# Fitting a Helical Minibinder to a Clostridium DUF4065 Protein

The site on this DUF4065 domain-containing protein from Clostridium posed a problem of mixed chemistry. Aromatic and aliphatic side chains lay among lysines, histidines and polar loops, so a binder had to cover nonpolar surface while providing partners for any polar groups it shielded from water. All structures and binding effects described here were computed rather than measured.

Target sequence: MNSNNKIYNVIDVAKYVINKSIEMGTPVSNLKLQKILYFIQGEFLSNLEKPAFLEEIEAWKHGPVVPEVYYEFNKYIANDITSRFDDVDETFFEIQDRNIINKVIKDNCTKSAWNLVQITHKQSPWLDNYKCGKNLTIPREDIEKCFLSKNKK

Starting binder, 65 residues: RLEELKRRYKEAMEEFDESLEEEIKYLKRGEELSEEEEEKFKRRFEELTQKMAELMREIMAAEAQ

Predicted structure:
């Protein structure tokens, strides 16, 4: 059981994901980064009963997206982000939080952007909230319910 | 030259969005894609994302000049 109440800024989480993916030799694009952030949030909500970040996730054509992060890295929509960020490291995160983040990165970083997008397109949070021409918010409750069901496997 | 690269990038992004929208129509109708249809969408996704990546690398190189 996680007993800490720490919630992170999503840009710091994104920078950590980028740094970690580079260290693993499997750098991510913005497309992949968005899916990994969504999975991190889902695992936090289901396993730690708290969000990793408060910034909202929206349903876009290519799956769940955190708009603030999307626009921060918009030059890397499809190309890999290979520049590290020195302002974030492992000590930024409580150990239990970091263990979840590292596991999500390890499990997903080698999957193709196509594969990650398809996974999220088939999950209820995106399916229930996607509407063509709109960027609707995906409620955290929908994400939590999905990941609680998934983790019962 | 830089403006032409940006125009081609925008076109690739629009084609990418159109390909995703076409695939989503099947998903929203509950229709299963055949193996051949799925491979076609996968190939288009990968081709367009590679094209976007190549164009953006050229744009960034041109901007660094």
């Amino acid at each position: 059981m996680n007993s800490n109440n720490k919630i992170y800024n999503v840009i710091d989480v994104a920078k950590y994901v980028i740094n970690k993916s580079i260290e693993m030799g499997t750098p991510v694009s913005n497309l992949k980064l968005q899916k990994i952030l969504y999975f991190i949030q889902g695992e936090f909500l289901s396993n730690l009963e708290k969000p990793a970040f408060l910034e909202e996730i929206e349903a876009w054509k290519h799956g769940p997206v955190v708009p603030e992060v999307y626009y921060e890295f918009n030059k890397y929509i499809a190309n890999d982000i290979t520049s590290r960020f020195d302002d974030v490291d492992e000590t930024f995160f409580e150990i239990q939080d970091r263990n979840i983040i590292n596991k999500v990165i390890k499990d997903n970083c080698t999957k193709s952007a196509w594969n990650l997008v398809q996974i999220t397109h088939k999950q209820s949070p995106w399916l229930d909230n996607y509407k063509c021409g709109k960027n609707l918010t995906i409620p955290r409750e929908d994400i939590e319910k999905c990941f609680l069901s998934k983790n019962k496997k | 030259r830089l403006e032409e690269l940006k125009r081609r990038y925008k076109e690739a992004m629009e084609e990418f969005d159109e390909s995703l929208e076409e695939e989503i129509k099947y998903l929203k109708r509950g229709e299963e894609l055949s193996e051949e249809e799925e491979e076609k969408f996968k190939r288009r996704f990968e081709e367009l994302t590679q094209k976007m990546a190549e164009l953006m690398r050229e744009i960034m190189a041109a901007e660094a000049q």

The binder presented two helices to the site. At each step, a script introduced mutations into the parent sequence, meaning the best design up to that point, and the variant was compared with that parent.

## Step 1: I24Y and F45I

Together, I24Y and F45I were predicted to impair binding severely. In the parent, I24 on the first helix had nestled among target K61, H121, W126 and Y130, while F45 on the second covered target A113, W114 and V117. The variant could not be placed reliably on the target. Tyrosine may have crowded the first site, or isoleucine underfilled the second. The parent sequence was kept.

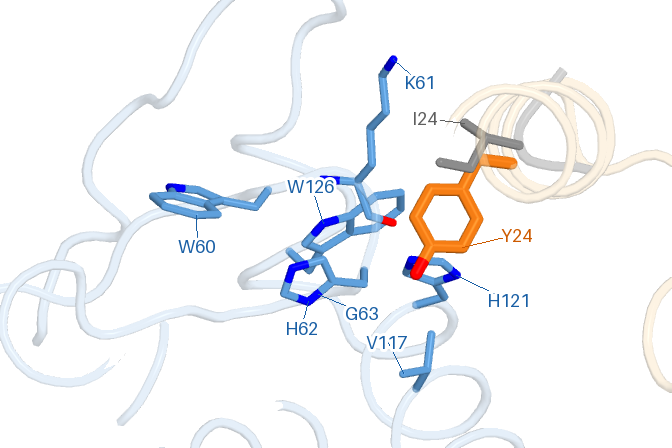
I24Y overlaid on the parent's pose, with the old side chain gray, the new one orange, and target residues including K61, H121 and W126 blue. Each close-up shows one of several predicted models, with close polar atoms joined by dashes; a bond that most other predictions lack is treated as absent in the text.

## Step 2: L27M and E46D

The mutations L27M and E46D were expected to reduce affinity greatly. Binder L27 had rested against target H121 and L127, whereas binder E46 only grazed target W114. Both changes preserved the general chemistry, yet no dependable complex emerged to explain the loss. Neither was carried forward.

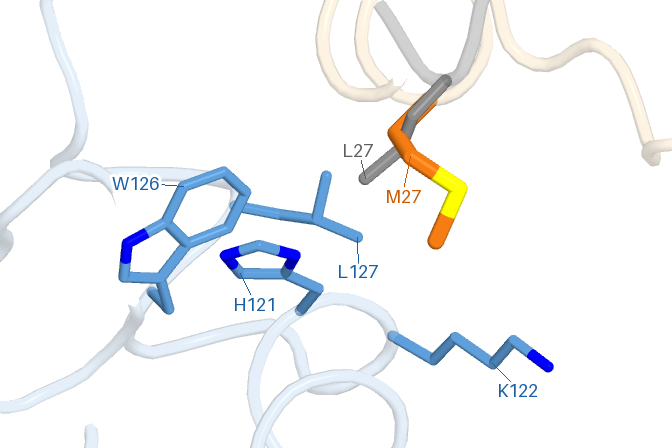
L27M beside target H121, K122, W126 and L127.

## Step 3: E21D and T49V

Combining E21D with T49V was predicted to improve binding. On the first helix, D21 preserved the salt bridge that glutamate had made with target K61 and also packed against that lysine. On the second, T49 had leaned on target A78, while V49 only brushed target L31 and A78.

The shorter acid may have formed its ion pair with less loss of flexibility, and valine replaced a hydroxyl with a methyl near nonpolar groups. Their contributions could not be separated, and both entered the parent sequence.

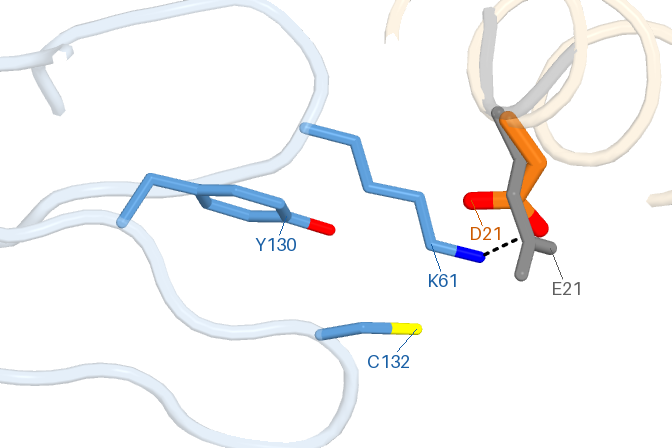
E21D with target K61, Y130 and C132.

## Step 4: E38D and V49A

With E38D and V49A, affinity was expected to fall sharply. Both original residues sat on the second helix and made only marginal contact, E38 with target W114 and V49 with target L31 and A78. Such light contacts did not explain so large an effect, and the variant's position on the target was uncertain. The parent stood.

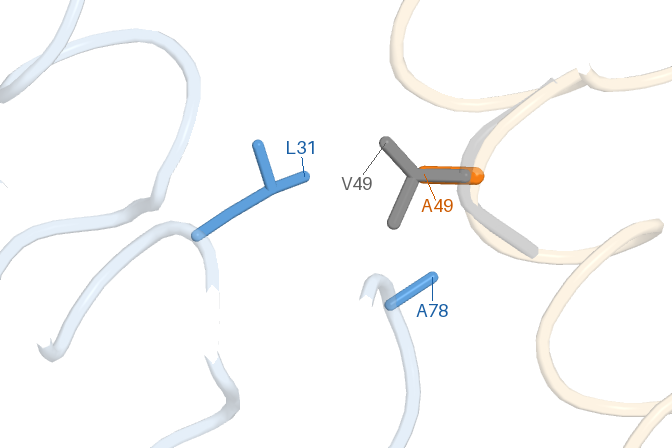
V49A superimposed on the parent's pose, near target L31 and A78.

## Step 5: D17E and F45M

Introducing D17E and F45M was predicted to impair binding greatly. Binder D17 had lain against target K61, and binder F45 against target A113, W114 and V117. Methionine is hydrophobic but lacks a rigid, flat face, which may have mattered beside the tryptophan. Without a trustworthy complex, the longer acid could not be excluded as a cause, and both mutations were discarded.

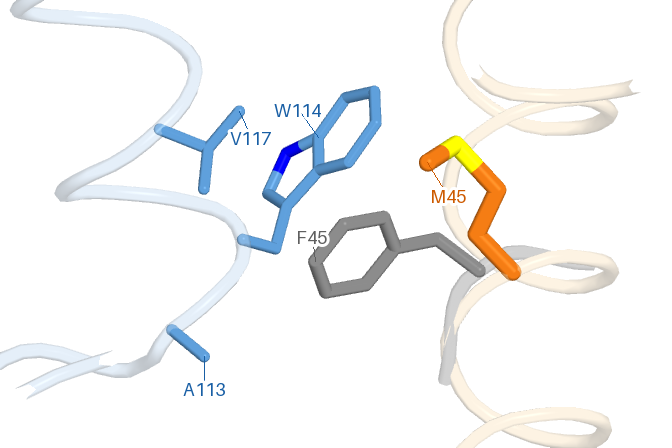
F45M laid onto the parent's pose, with target A113, W114 and V117.

## Step 6: E23D and E38R

The pair E23D and E38R was expected to reduce affinity substantially. Binder E23 had packed against target W114 and hydrogen-bonded to target Q118, while binder E38 skimmed the same tryptophan. Aspartate might have fallen short of the glutamine, or the larger, oppositely charged arginine might have disturbed this region. No reliable arrangement was found to distinguish these possibilities, and the parent was retained.

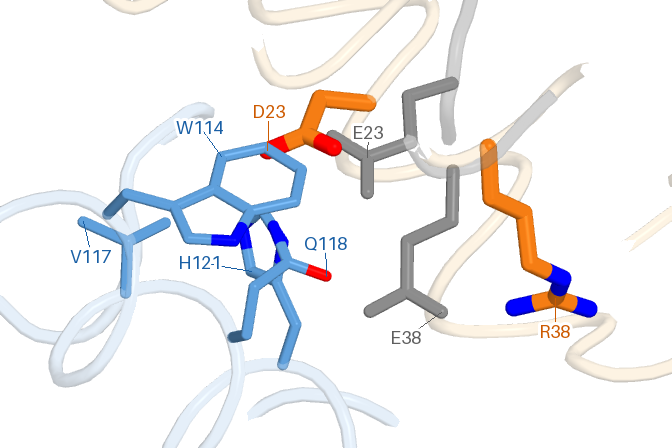
E23D and E38R overlaid on the parent's pose, near target W114, V117, Q118 and H121.

## Step 7: D21E and V49R

D21E and V49R were predicted to impair binding severely, leaving the parent unchanged. Binder D21 had paired with target K61, and binder V49 had lightly touched target L31 and A78. The variant had no well-defined placement.

Because D21E restored the original glutamate, this sequence differed from the starting binder only at position 49. Arginine was therefore the likelier cause, perhaps because a long, charged side chain fitted poorly beside those nonpolar residues.

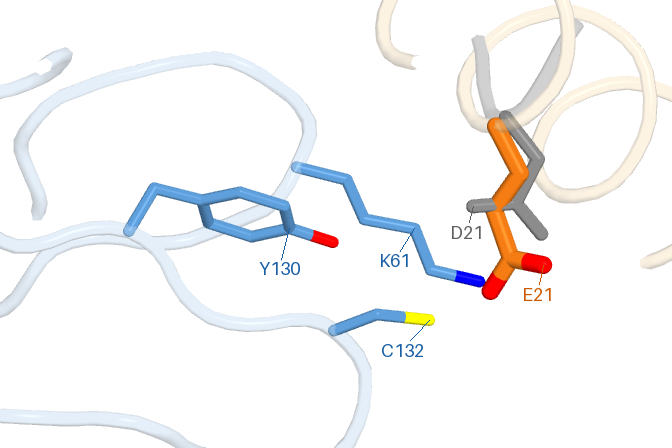
D21E superimposed on the parent's pose, beside target K61, Y130 and C132.

## Step 8: F16R and I24V

For F16R with I24V, a large reduction in affinity was expected. On the first helix, F16 had grazed target L31 and H62, and I24 had occupied the space among target K61, H121, W126 and Y130. Adding a charge near the leucine or removing a carbon from the packed isoleucine could each have been costly, but the new contacts were too uncertain to interpret. The pair was dropped.

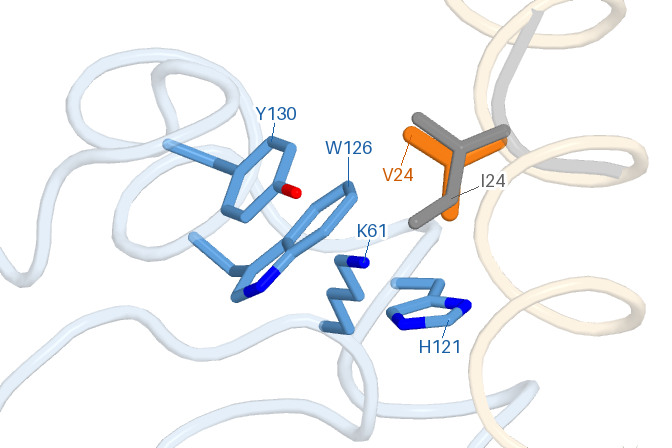
I24V laid onto the parent's pose, among target K61, H121, W126 and Y130.

## Step 9: L27M and F45L

Pairing L27M with F45L was predicted to impair binding greatly. In this parent, L27 had contacted target H121, and F45 still covered target A113, W114 and V117. No convincing complex resulted, and the parent was kept. Every nonaromatic replacement of binder F45 had now accompanied a large predicted loss, suggesting a need for the ring, although L27M had also appeared in an unfavorable pair.

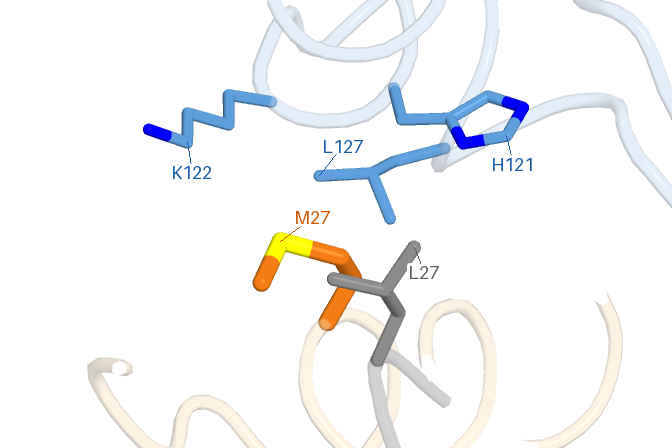
L27M near target H121, K122 and L127.

## Step 10: Y9W and L27N

Y9W and L27N were expected to leave affinity about the same. Binder Y9 had only brushed target N74 and I77, whereas W9 packed against that isoleucine. Binder N27 exchanged leucine's packing on target H121 for glancing contacts with target Q118, H121, K122 and L127.

Other contacts shifted too: binder E23, for example, gained a hydrogen bond to target H121 but lost its packing against target W114. Gains and losses may have balanced, and leucine was apparently dispensable at position 27 in this combination. The parent was not replaced.

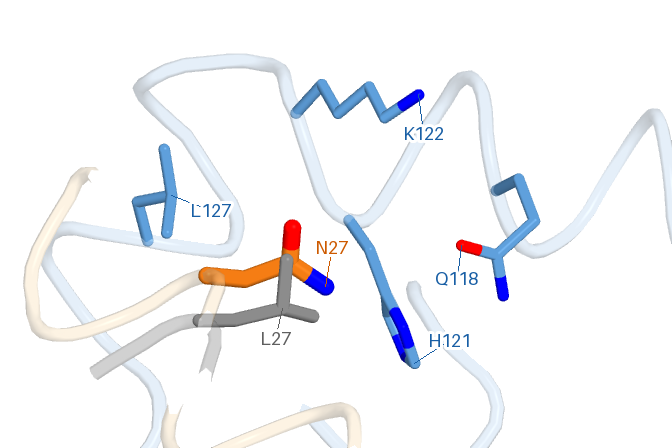
L27N with target Q118, H121, K122 and L127.

## Step 11: E23L and E37L

With E23L and E37L, binding was predicted to be essentially unchanged. Binder L23 stayed against target W114 but could not make glutamate's hydrogen bond to target Q118, and binder I24 lost its packing against target H121. Position 37 on the second helix had no persistent contact in either form. Nonpolar contact with the tryptophan may have compensated for the missing bond. Neither mutation was adopted.

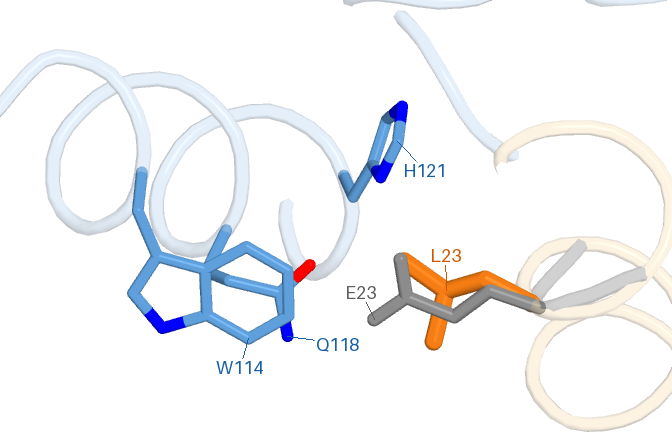
E23L beside target W114, Q118 and H121.

## Step 12: I24N and A53Y

The mutations I24N and A53Y were expected to reduce affinity sharply. Binder I24 had been surrounded by target K61, H121, W126 and Y130, and binder A53 had sat against target A78 and N79. A polar amide may have been ill suited to the aromatic cluster, or tyrosine too bulky beside the loop. The variant could not be positioned with confidence, and the parent remained.

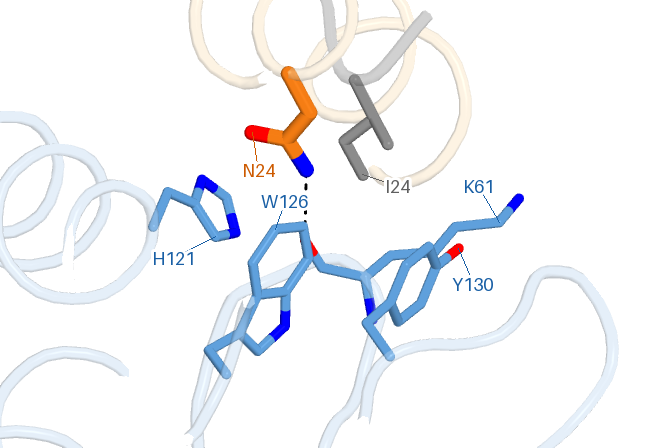
I24N among target K61, H121, W126 and Y130.

## Step 13: L20S and E38D

L20S together with E38D was predicted to impair binding, and the parent was kept. On the first helix, L20 had packed against target K61 and H62, whereas S20 hydrogen-bonded to the histidine. Binder D38, like the glutamate before it, only skimmed target W114. Elsewhere, binder D17 gained a salt bridge and a backbone hydrogen bond to target K61, but binder F41 lost its packing against target W114.

The new polar contacts apparently did not repay the lost packing. Since a defined complex survived E38D here, V49A became the stronger suspect in step 4.

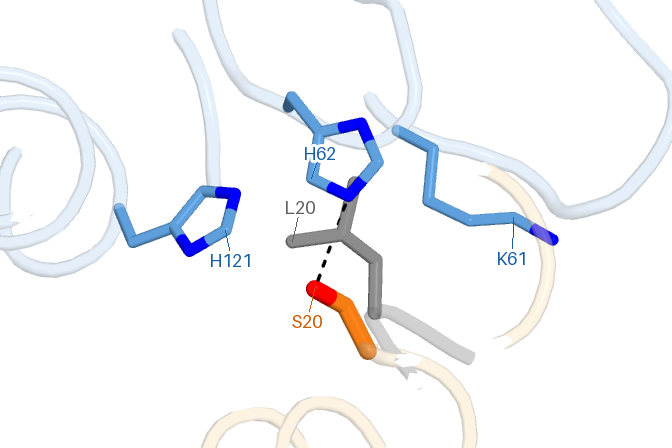
L20S near target K61, H62 and H121.

## Step 14: E38M and K42W

For E38M and K42W, a steep drop in affinity was expected. Both positions faced target W114 from the second helix, with K42 lying against it and E38 at its fringe. Lysine's flexible hydrocarbon stem can follow an aromatic face where a rigid indole may not fit. That explanation remained tentative without a reliable complex, and the mutations were set aside.

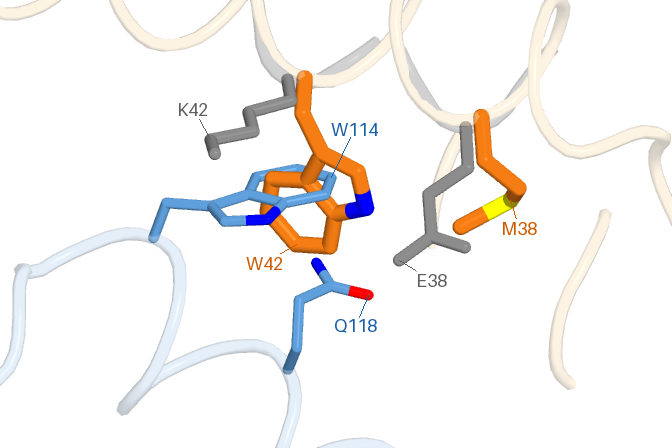
K42W and E38M overlaid on the parent's pose, beside target W114 and Q118.

## Step 15: Y9F and M56E

The pair Y9F and M56E was expected to enhance affinity. Binder F9 packed against target I77, which tyrosine had only grazed. On the second helix, M56 had contacted target K75 and N79, whereas E56 lay along the whole target loop from K75 to N79 and hydrogen-bonded to the backbone of I77, A78 and N79. Binder R57 also gained a hydrogen bond to target N79, and binder F16 and L27 gained packing against target H62 and K122, respectively.

A carboxylate can accept hydrogen bonds from backbone NH groups far better than methionine can, which plausibly suited this loop. Neither mutation was tested alone, however, and both joined the parent sequence.

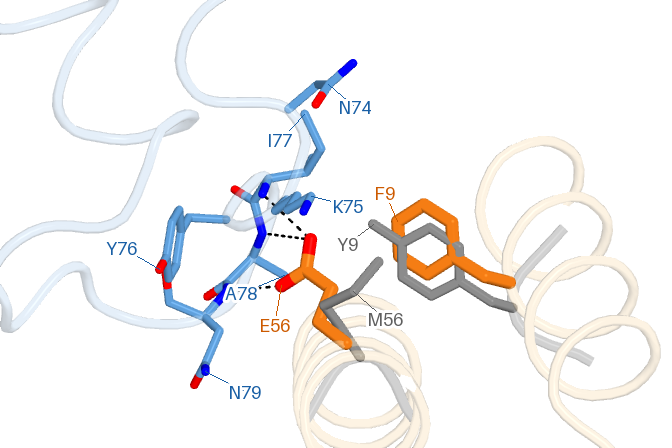
M56E and Y9F along target N74, K75, Y76, I77, A78 and N79.

## Step 16: F45Y and R57L

F45Y and R57L were predicted to impair binding severely. Binder Y45 retained contact with target A113 and W114 but no longer packed against target V117. Binder L57 still touched target N79, without arginine's hydrogen bond. Packing was also lost between binder F16, K28 and A53 and target L31, Y130 and N79, respectively, although the backbone of binder A53 gained a hydrogen bond to that asparagine. The added hydroxyl may have displaced the helix, or the missing arginine may have loosened its hold on the loop. The parent was retained.

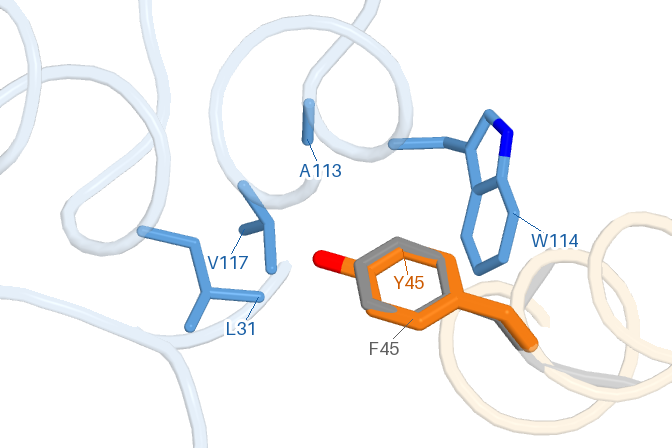
F45Y with target L31, A113, W114 and V117.

## The resulting design

The best design came from step 15. It carried Y9F, E21D, T49V and M56E, had a confidently modelled interface, and was predicted to bind far better than the starting binder.

Final sequence: RLEELKRRFKEAMEEFDESLDEEIKYLKRGEELSEEEEEKFKRRFEELVQKMAELEREIMAAEAQ

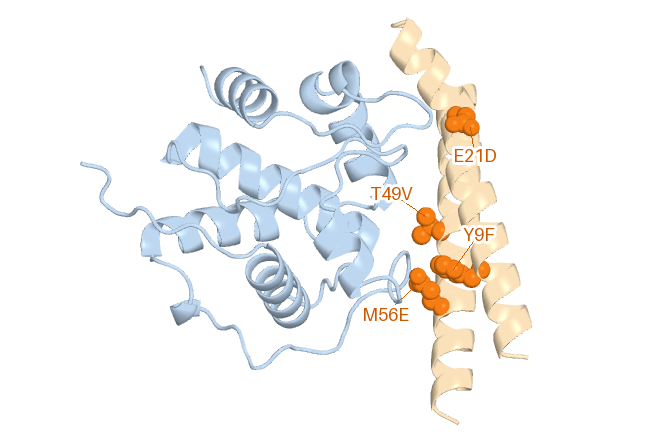
The whole final complex, with the target pale blue, the binder pale orange, and side chains that differ from the start shown as orange spheres.

## What the target wanted from a binder

The predictions favored closely fitted hydrophobic side chains: binder I24 among target K61, H121, W126 and Y130, binder L20 against target K61 and H62, and binder F45 over target A113, W114 and V117, with binder F41 and K42 also covering the tryptophan. They favored acids where polar partners were available, with binder D21 at target K61 and binder E56 at the backbone of target I77 to N79. These acids arrived alongside a compact valine at binder position 49 and a phenylalanine at position 9. Binder position 23 accepted glutamate or leucine, and position 27 leucine or asparagine.

The predictions disfavored variants that replaced binder I24 or F45, even conservatively, shortened L20 or E23, put methionine at position 27, put alanine or arginine at position 49, or added large rings at positions 42 or 53. Because mutations came in pairs, these individual preferences remained inferences, best supported at binder positions 24 and 45, where several different replacements all accompanied large predicted losses.